# A nanobody interface on a Gag-pol polyprotein

The target is a Gag-pol polyprotein sequence from Mesangiospermae, possibly a single domain: MEPQKEVVQAVKPPVLDDTNFPYRKTQIRAFIKALDEKAWKSVLTSWTPPTITNAADDTTAKLEIDWTVAEDKVSNQNAKALNAIFYGVDQERFKLISTCESAKDAWEILSTTYEGTIGVRLSKL

The starting binder is a 115-residue nanobody (VHH): EVQLVESGGGLVQTGDSLRLSCAASGSDFSRKNYAWFRQAPGKQRELVARVFLNGVTDYADFAKVRFTISRDTAKQTVYLQMSSLRPEDTAVYYCAVFLDFEYYWGQGTQVTVSS

Modelled complex:
């Protein structure tokens, strides 16, 4: 094994590309879990911005200044996971996910791009 | 549970256009990622196009100019518009949905492009 050049970006997750997603998927998951175990749960479950329902039963976005401590915490957990995913992909992958607000959605899109490129799969329906 | 039913295939001539449809049953149509793949006889199944839950699309190099993937949430249908068809586009075209880290496929629709 050749000695690695000392180019270490210790605060950044591993970089994904088309050829290494299966290996990088595991590495990014481990990175997010080491950062915050609850942040990884944001990849498994959806996060959406908090909403309020008015007297007419209309649902609208809750102003961030009005978020509770619990709502702030869950938003922060999603943001940690989403940020790790954003920095863990190359520019081509980032273009696919840059508009995602939930880490789960970003992860689903990335998984979609890699899982069907190898081999033939028949219908399981 | 999702069922995918492709339609719209057939025999066409070089240069023709054709639109394939994929009716998707089940819930949460707009929250899923869909794709079209194709398989010519004796060849591996290959990606044609994808449409993601956020509306972004992705195409194989051969499809970028001639093919367009789209979806209609109200009809729960994914489309593949093909134009300027060539004999090398002859294949079974499969609609797919990405679930549980796997693609699930329909039964396919045959497209045959004659000279």
């Amino acid at each position: 094994m050749e000695p690695q050049k000392e180019v270490v970006q210790a605060v950044k997750p591993p970089v994904l590309d088309d050829t290494n997603f299966p290996y990088r998927k595991t590495q990014i998951r481990a990175f997010i879990k080491a950062l915050d175990e609850k942040a990884w749960k944001s990849v498994l479950t959806s996060w959406t911005p908090p909403t309020i329902t008015n007297a007419a039963d209309d649902t609208t976005a809750k102003l961030e200044i009005d978020w509770t401590v619990a709502e702030d915490k869950v938003s922060n957990q999603n943001a940690k996971a989403l940020n790790a995913i954003f920095y863990g992909v190359d520019q081509e992958r980032f273009k696919l996910i840059s508009t995602c607000e939930s880490a789960k959605d970003a992860w689903e899109i990335l998984s979609t791009t890699y899982e069907g490129t190898i081999g033939v799969r028949l219908s399981k329906l | 549970e999702v069922q995918l039913v492709e339609s719209g295939g057939g025999l066409v001539q070089t240069g023709d256009s054709l639109r394939l449809s994929c009716a998707a049953s089940g819930s949460d149509f707009s929250r899923k990622n869909y794709a079209w793949f194709r398989q010519a006889p004796g060849k591996q199944r290959e990606l044609v196009a994808r449409v993601f839950l956020n509306g972004v699309t992705d195409y194989a190099d051969f499809a970028k100019v001639r093919f367009t993937i789209s979806r209609d949430t109200a009809k729960q249908t994914v489309y593949l518009q093909m134009s300027s068809l060539r004999p090398e586009d002859t294949a079974v075209y499969y609609c797919a949905v990405f679930l549980d880290f796997e693609y699930y496929w329909g039964q396919g629709t045959q497209v045959t492009v004659s000279s």

The site is largely helical, spanning target residues Asp105 to Arg121, with Leu96, Lys25 and the loop residue Thr99 nearby. Numbering is sequential along each chain and follows no antibody scheme. All structures are modelled, and every statement about binding is a prediction drawn from them, with nothing measured. Each design is compared with the parent, the best design so far.

## The CDR loops on the helical face

K32L + L53F + D100Y is expected to weaken binding greatly. In the parent, binder Leu53 in CDR2 rests on target Asp105 and Ile109, while Lys32 and Asp100 make no lasting contact. A phenyl ring may crowd the helix, but the design has no reliable pose in which to check this.

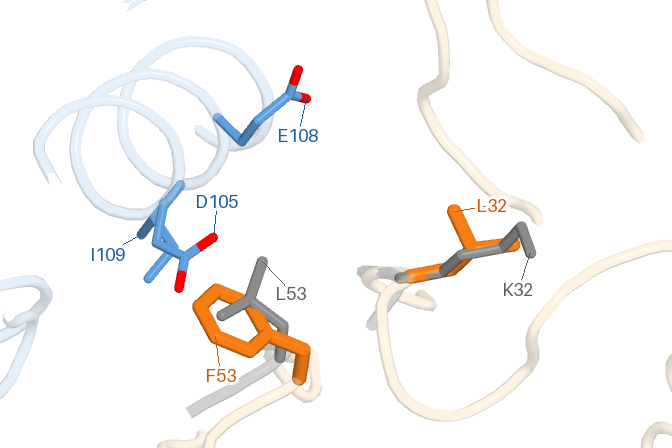
L53F and K32L are overlaid on the parent's pose near target Asp105, Glu108 and Ile109, with old side chains gray, new ones orange and target residues blue. Throughout, dashed lines are the polar contacts of just the one model drawn; the description keeps to bonds found in a majority of the models.

K32L + N33S is predicted to destabilize the complex severely. Binder Asn33 in CDR1 hydrogen-bonds to target Thr112 and lies against it. The shorter serine may not reach, although the model is too uncertain to show this.

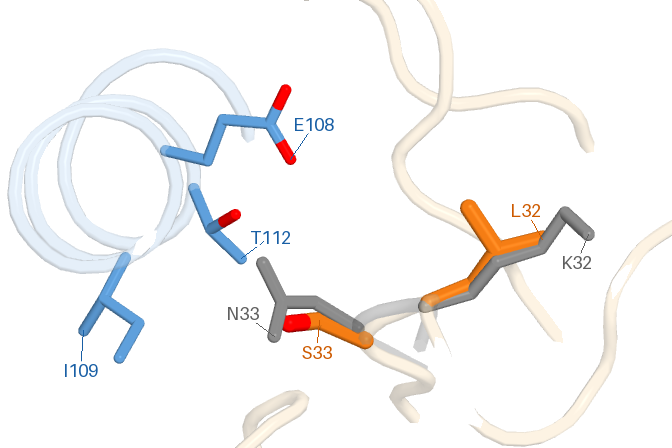
N33S and K32L are shown with target Glu108, Ile109 and Thr112.

For R50Q + F52G + Y104G, the computed effect on binding is highly unfavorable. Binder Arg50 hydrogen-bonds to the backbone of target Thr112 and Thr113, Phe52 covers those residues along with Leu96 and Ile109, and Tyr104 meets Lys124 and Leu125. No dependable pose emerges, plausibly because so much contact surface is removed at once.

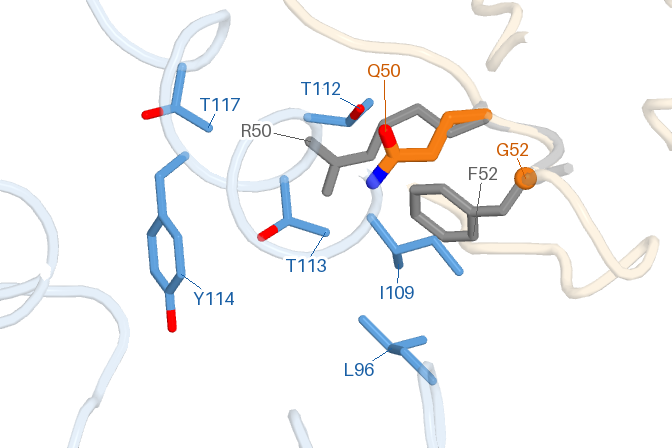
R50Q and F52G are overlaid on the parent's pose near target Leu96, Ile109, Thr112 and Thr113.

F98L + F101M is modelled as a strongly affinity-reducing change. In CDR3, Phe98 lies on target Ser111, Thr112 and Glu115, and Phe101 on Lys25, Trp107 and Ser111. The replacements stay hydrophobic but give up the flat rings, which may explain why the binder finds no settled placement.

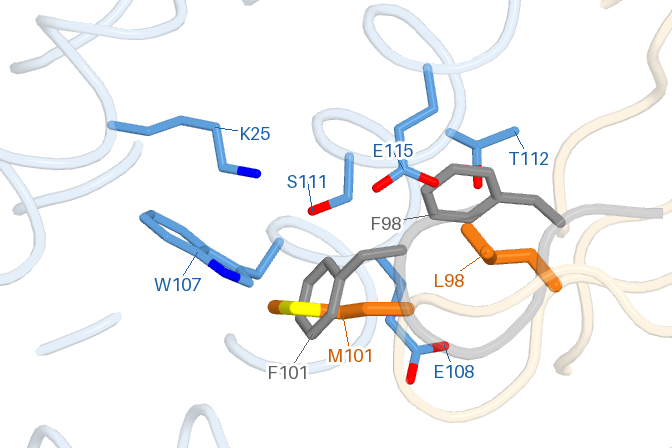
F101M and F98L are shown with target Lys25, Trp107, Ser111, Thr112 and Glu115.

## CDR1 and the contacts around target Thr112

The predicted effect of D28T + K32R on binding is negative. Neither CDR1 position touches the target consistently in the parent, so contacts do not explain the decline or the uncertain pose.

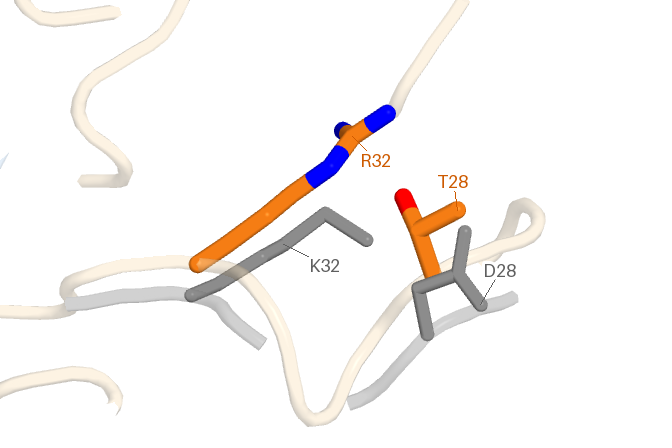
D28T and K32R are shown, with no target residue close enough to be drawn.

R31H + L53F + Y103F is expected to bind far more weakly. Binder Tyr103 hydrogen-bonds to the backbone of target Thr112 and lies along Thr112, Glu115 and Gly116, whereas Arg31 has no stable partner. Phenylalanine lacks the hydroxyl that probably makes this bond, but with Leu53 also changed and no trustworthy pose, the cause stays open.

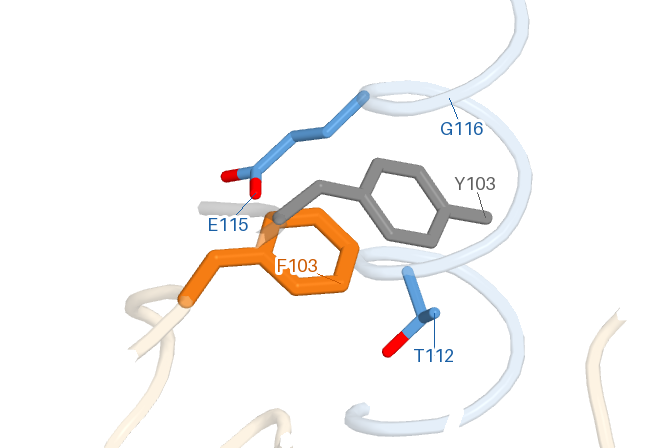
Y103F is shown with target Thr112, Glu115 and Gly116.

N33Q + F52L + F98Q sharply destabilizes the modelled complex and leaves its geometry unresolved. All of these positions touch target Thr112 in the parent. Lengthening the amide while removing both rings probably spoils the fit around that threonine.

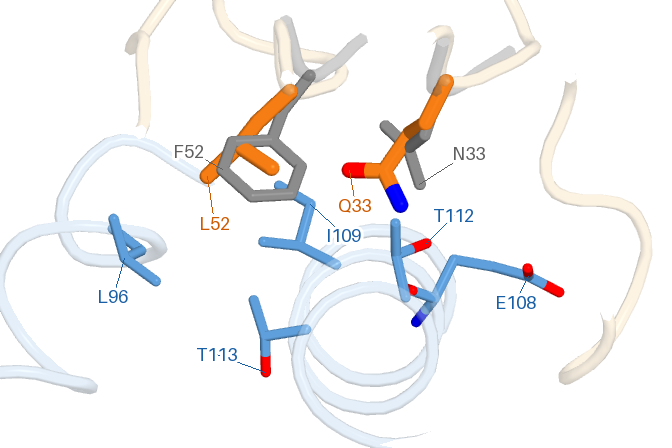
F52L and N33Q are overlaid on the parent's pose near target Leu96, Ile109, Thr112 and Thr113.

F52N + Y103T has a very unfavorable predicted effect. Asparagine is a poor match for the nonpolar target residues Leu96 and Ile109, and threonine is probably too short to reproduce the backbone bond of binder Tyr103. Both explanations are inferences, since the design docks unreliably.

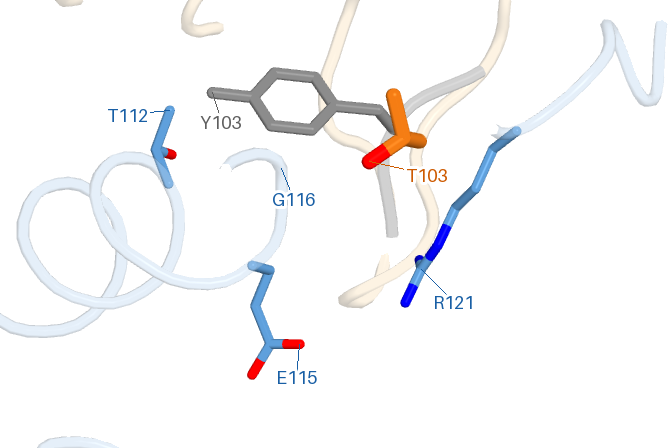
Y103T is overlaid on the parent's pose near target Thr112, Glu115 and Gly116.

N33S + L53F is computed to reduce affinity greatly, with no convincing pose. It alters both the hydrogen-bond partner of target Thr112 and the leucine against Ile109, and their contributions cannot be separated.

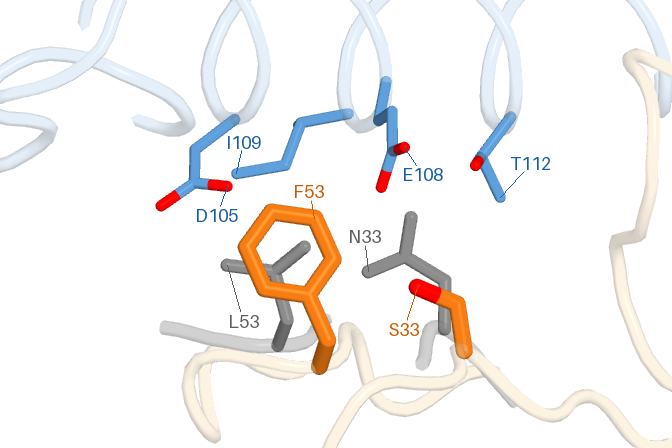
L53F and N33S are shown with target Asp105, Glu108, Ile109 and Thr112.

The expected effect of L53F + D100Y is strongly negative, and its pose is also uncertain. This is the first design without K32L, so that replacement is not needed for the loss. The recurrence of L53F suggests that a ring fits poorly against target Asp105 and Ile109, although it is never tested alone.

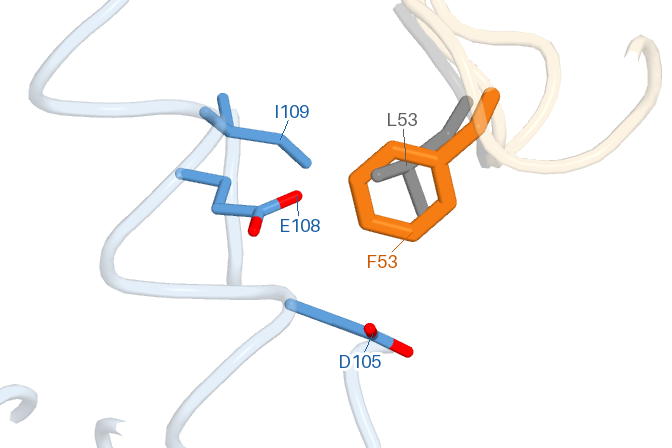
L53F is shown with target Asp105, Glu108 and Ile109.

## CDR3 and the polar contacts of CDR2

K32R + L99V + Y104I is expected to improve binding. Positions 32 and 99 have no persistent contact before or after, and Ile104 gives up the tyrosine's contacts with target Lys124 and Leu125. Binder Asn54 also loses its contact with Ile109, and Trp105 its contact with Leu122. These losses do not explain the gain, but they suggest that the target's C-terminal tail is dispensable. This design becomes the parent.

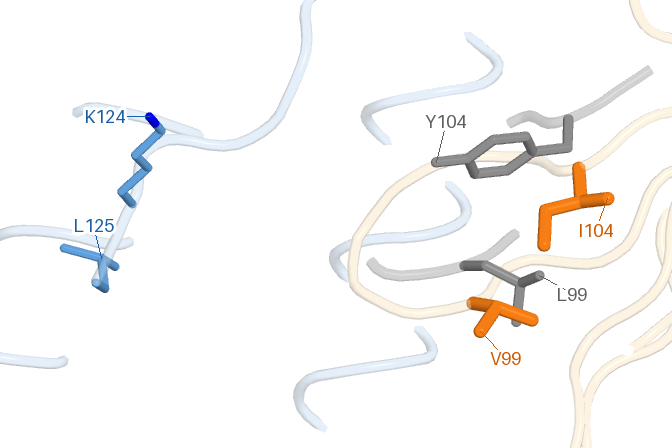
Y104I and L99V are shown with target Lys124 and Leu125.

L53A + F101L is predicted to destabilize the complex greatly. Alanine removes most of the side chain resting on target Asp105 and Ile109, and leucine replaces the ring against Trp107 and Ser111. Without a credible pose, either could be responsible.

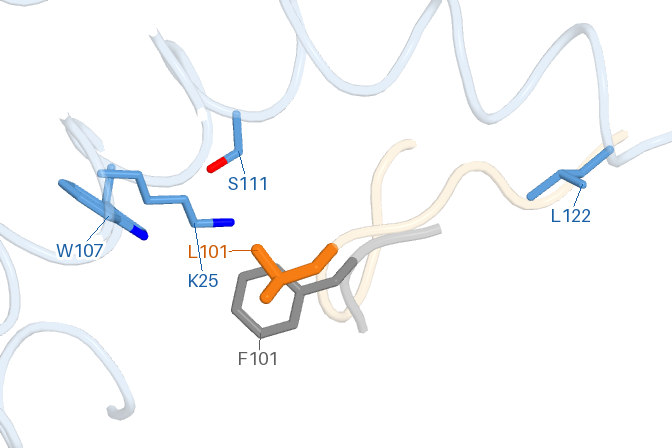
F101L is shown with target Lys25, Trp107 and Ser111.

For R31K + R50L + Y103T, the prediction is highly unfavorable. In this parent, binder Arg31 forms a salt bridge with target Asp105, Arg50 bonds to the Thr113 backbone, and Tyr103 to that of Thr112. Lysine keeps the charge, but the other replacements probably forfeit their bonds, and no clear pose results.

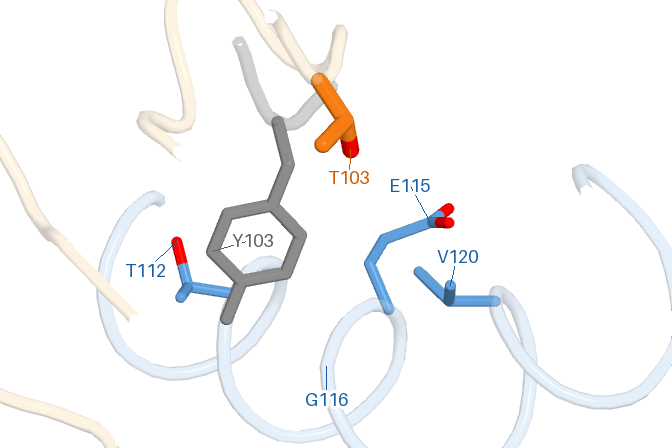
Y103T is shown with target Thr112, Glu115, Gly116 and Val120.

R50K + Y103F is modelled as a strongly affinity-reducing change, with an unresolved pose. Both replacements look conservative, yet they remove the guanidinium and hydroxyl groups that probably bond to the target backbone at Thr113 and Thr112.

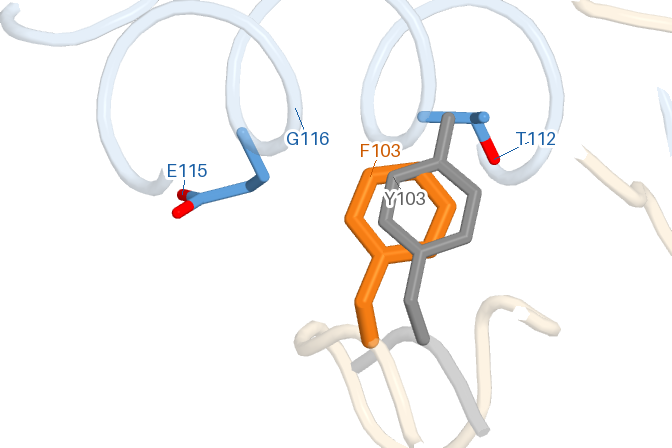
Y103F is shown with target Thr112, Glu115 and Gly116.

The computed effect of N54D + E102Q on binding is strongly negative. Binder Asn54 hydrogen-bonds to target Thr99 and the Leu96 backbone, and aspartate cannot act as a side-chain donor. Glutamine at 102 also removes the charge paired with target Arg121. The model offers no firm pose to distinguish these effects.

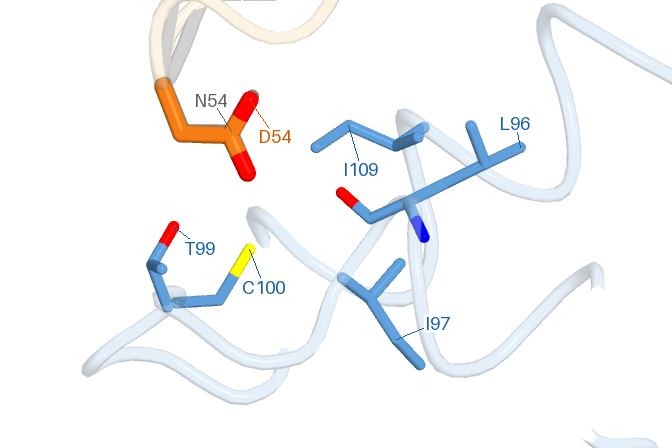
N54D is overlaid on the parent's pose near target Leu96, Ile97, Thr99 and Cys100.

## The surface around target Ser111 and Thr113

F98W + F101W + E102L is expected to weaken binding. Binder Trp98 keeps the phenylalanine's contacts and adds a hydrogen bond to target Ser111, while Trp101 retains Ser111 and trades Trp107 for Phe21 and Lys25. Leu102 loses the salt bridge to Arg121. Other contacts appear, including a bond from binder Asn33 to the Glu108 backbone, but they apparently do not offset the lost charge pair or the cost of fitting larger rings.

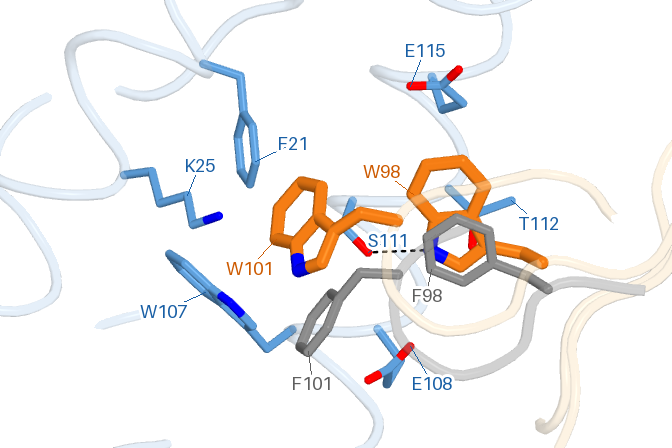
F98W and F101W are shown with target Phe21, Lys25, Trp107, Ser111 and Glu115.

T57S + F101L stabilizes the modelled complex. Position 57 in CDR2 has no steady partner in either form, and Leu101 only grazes target Lys25, Ser111 and Glu115. Binder Leu53 gains contact with Glu108 and Asn54 regains Ile109, so CDR2 may seat more closely. A ring at 101 thus appears unnecessary, which points to L53A as the likelier problem in L53A + F101L. Both replacements pass into the new parent.

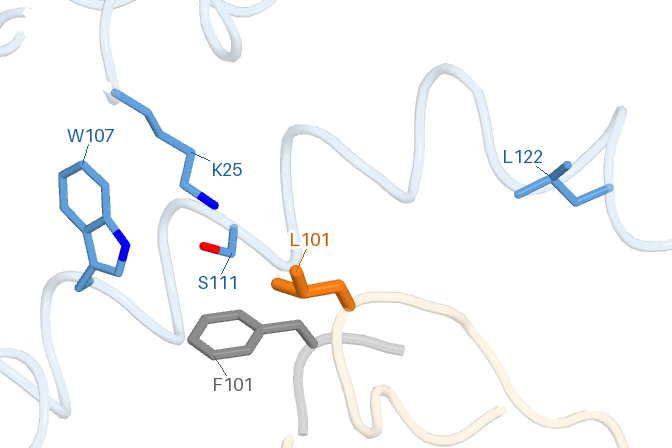
F101L is shown with target Lys25, Trp107 and Ser111.

F52M + E102H has a very unfavorable predicted effect. Binder Met52 still touches target Ile109 and Thr112 but loses Leu96 and Thr113. Position 102 has no lasting contact in either this parent or the variant, so the reduced coverage at 52 is the more plausible cause.

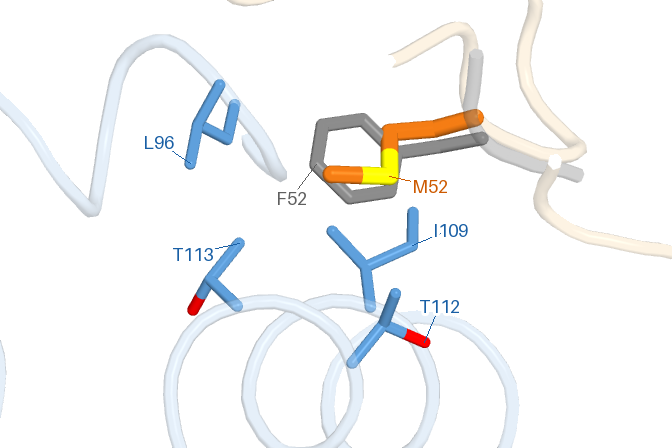
F52M is shown with target Leu96, Ile109, Thr112 and Thr113.

R50F + L101Q is predicted to enhance affinity. Binder Phe50 gives up the arginine's backbone bond and spreads over target Thr112, Thr113, Gly116 and Thr117, where small side chains plausibly leave room for a ring. Gln101 turns a glancing contact into hydrogen bonds with Glu108 and Ser111. Framework Phe37 gains Gly116, while Phe52 loses Thr113 and Leu53 loses Glu108. Either replacement may supply the gain, and both are kept.

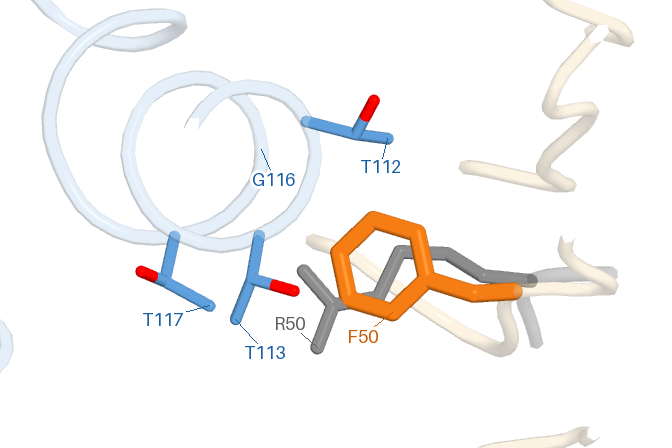
R50F is shown with target Thr112, Thr113, Gly116 and Thr117.

## The interface as a whole

The best design carries K32R + R50F + T57S + L99V + F101Q + Y104I relative to the start: EVQLVESGGGLVQTGDSLRLSCAASGSDFSRRNYAWFRQAPGKQRELVAFVFLNGVSDYADFAKVRFTISRDTAKQTVYLQMSSLRPEDTAVYYCAVFVDQEYIWGQGTQVTVSS

Its predicted binding is far better than that of the starting design, although confidence in the modelled interface is only moderate.

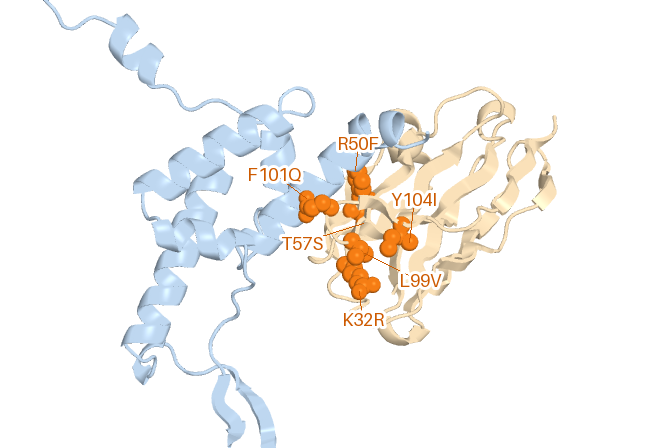
The final complex is shown with the target pale blue, the binder pale orange and the side chains that differ from the start as orange spheres.

The predictions favor broad aromatic cover of the target helix around Thr112. Binder Phe52 spans target Leu96, Ile109 and Thr112, Phe50 covers the patch around Thr113 and Gly116, and Phe98 lies by Ser111 and Glu115. Tyr103 supplies both a ring and a bond to the Thr112 backbone, and a medium aliphatic side chain, Leu53, suits Ile109.

Around this core, the models favor amides: binder Asn33 for target Thr112, Asn54 for Leu96 and Thr99, and Gln101 for Glu108 and Ser111. Binder Arg31 pairs with target Asp105, while contact with the target's tail appears unnecessary.

The predictions disfavor removing the rings at binder positions 52 and 98, the hydroxyl at 103 or the asparagines at 33 and 54. They also disfavor phenylalanine or alanine at 53, and glutamine, leucine or lysine at 50. Because every design combines replacements, these preferences remain inferences about individual positions.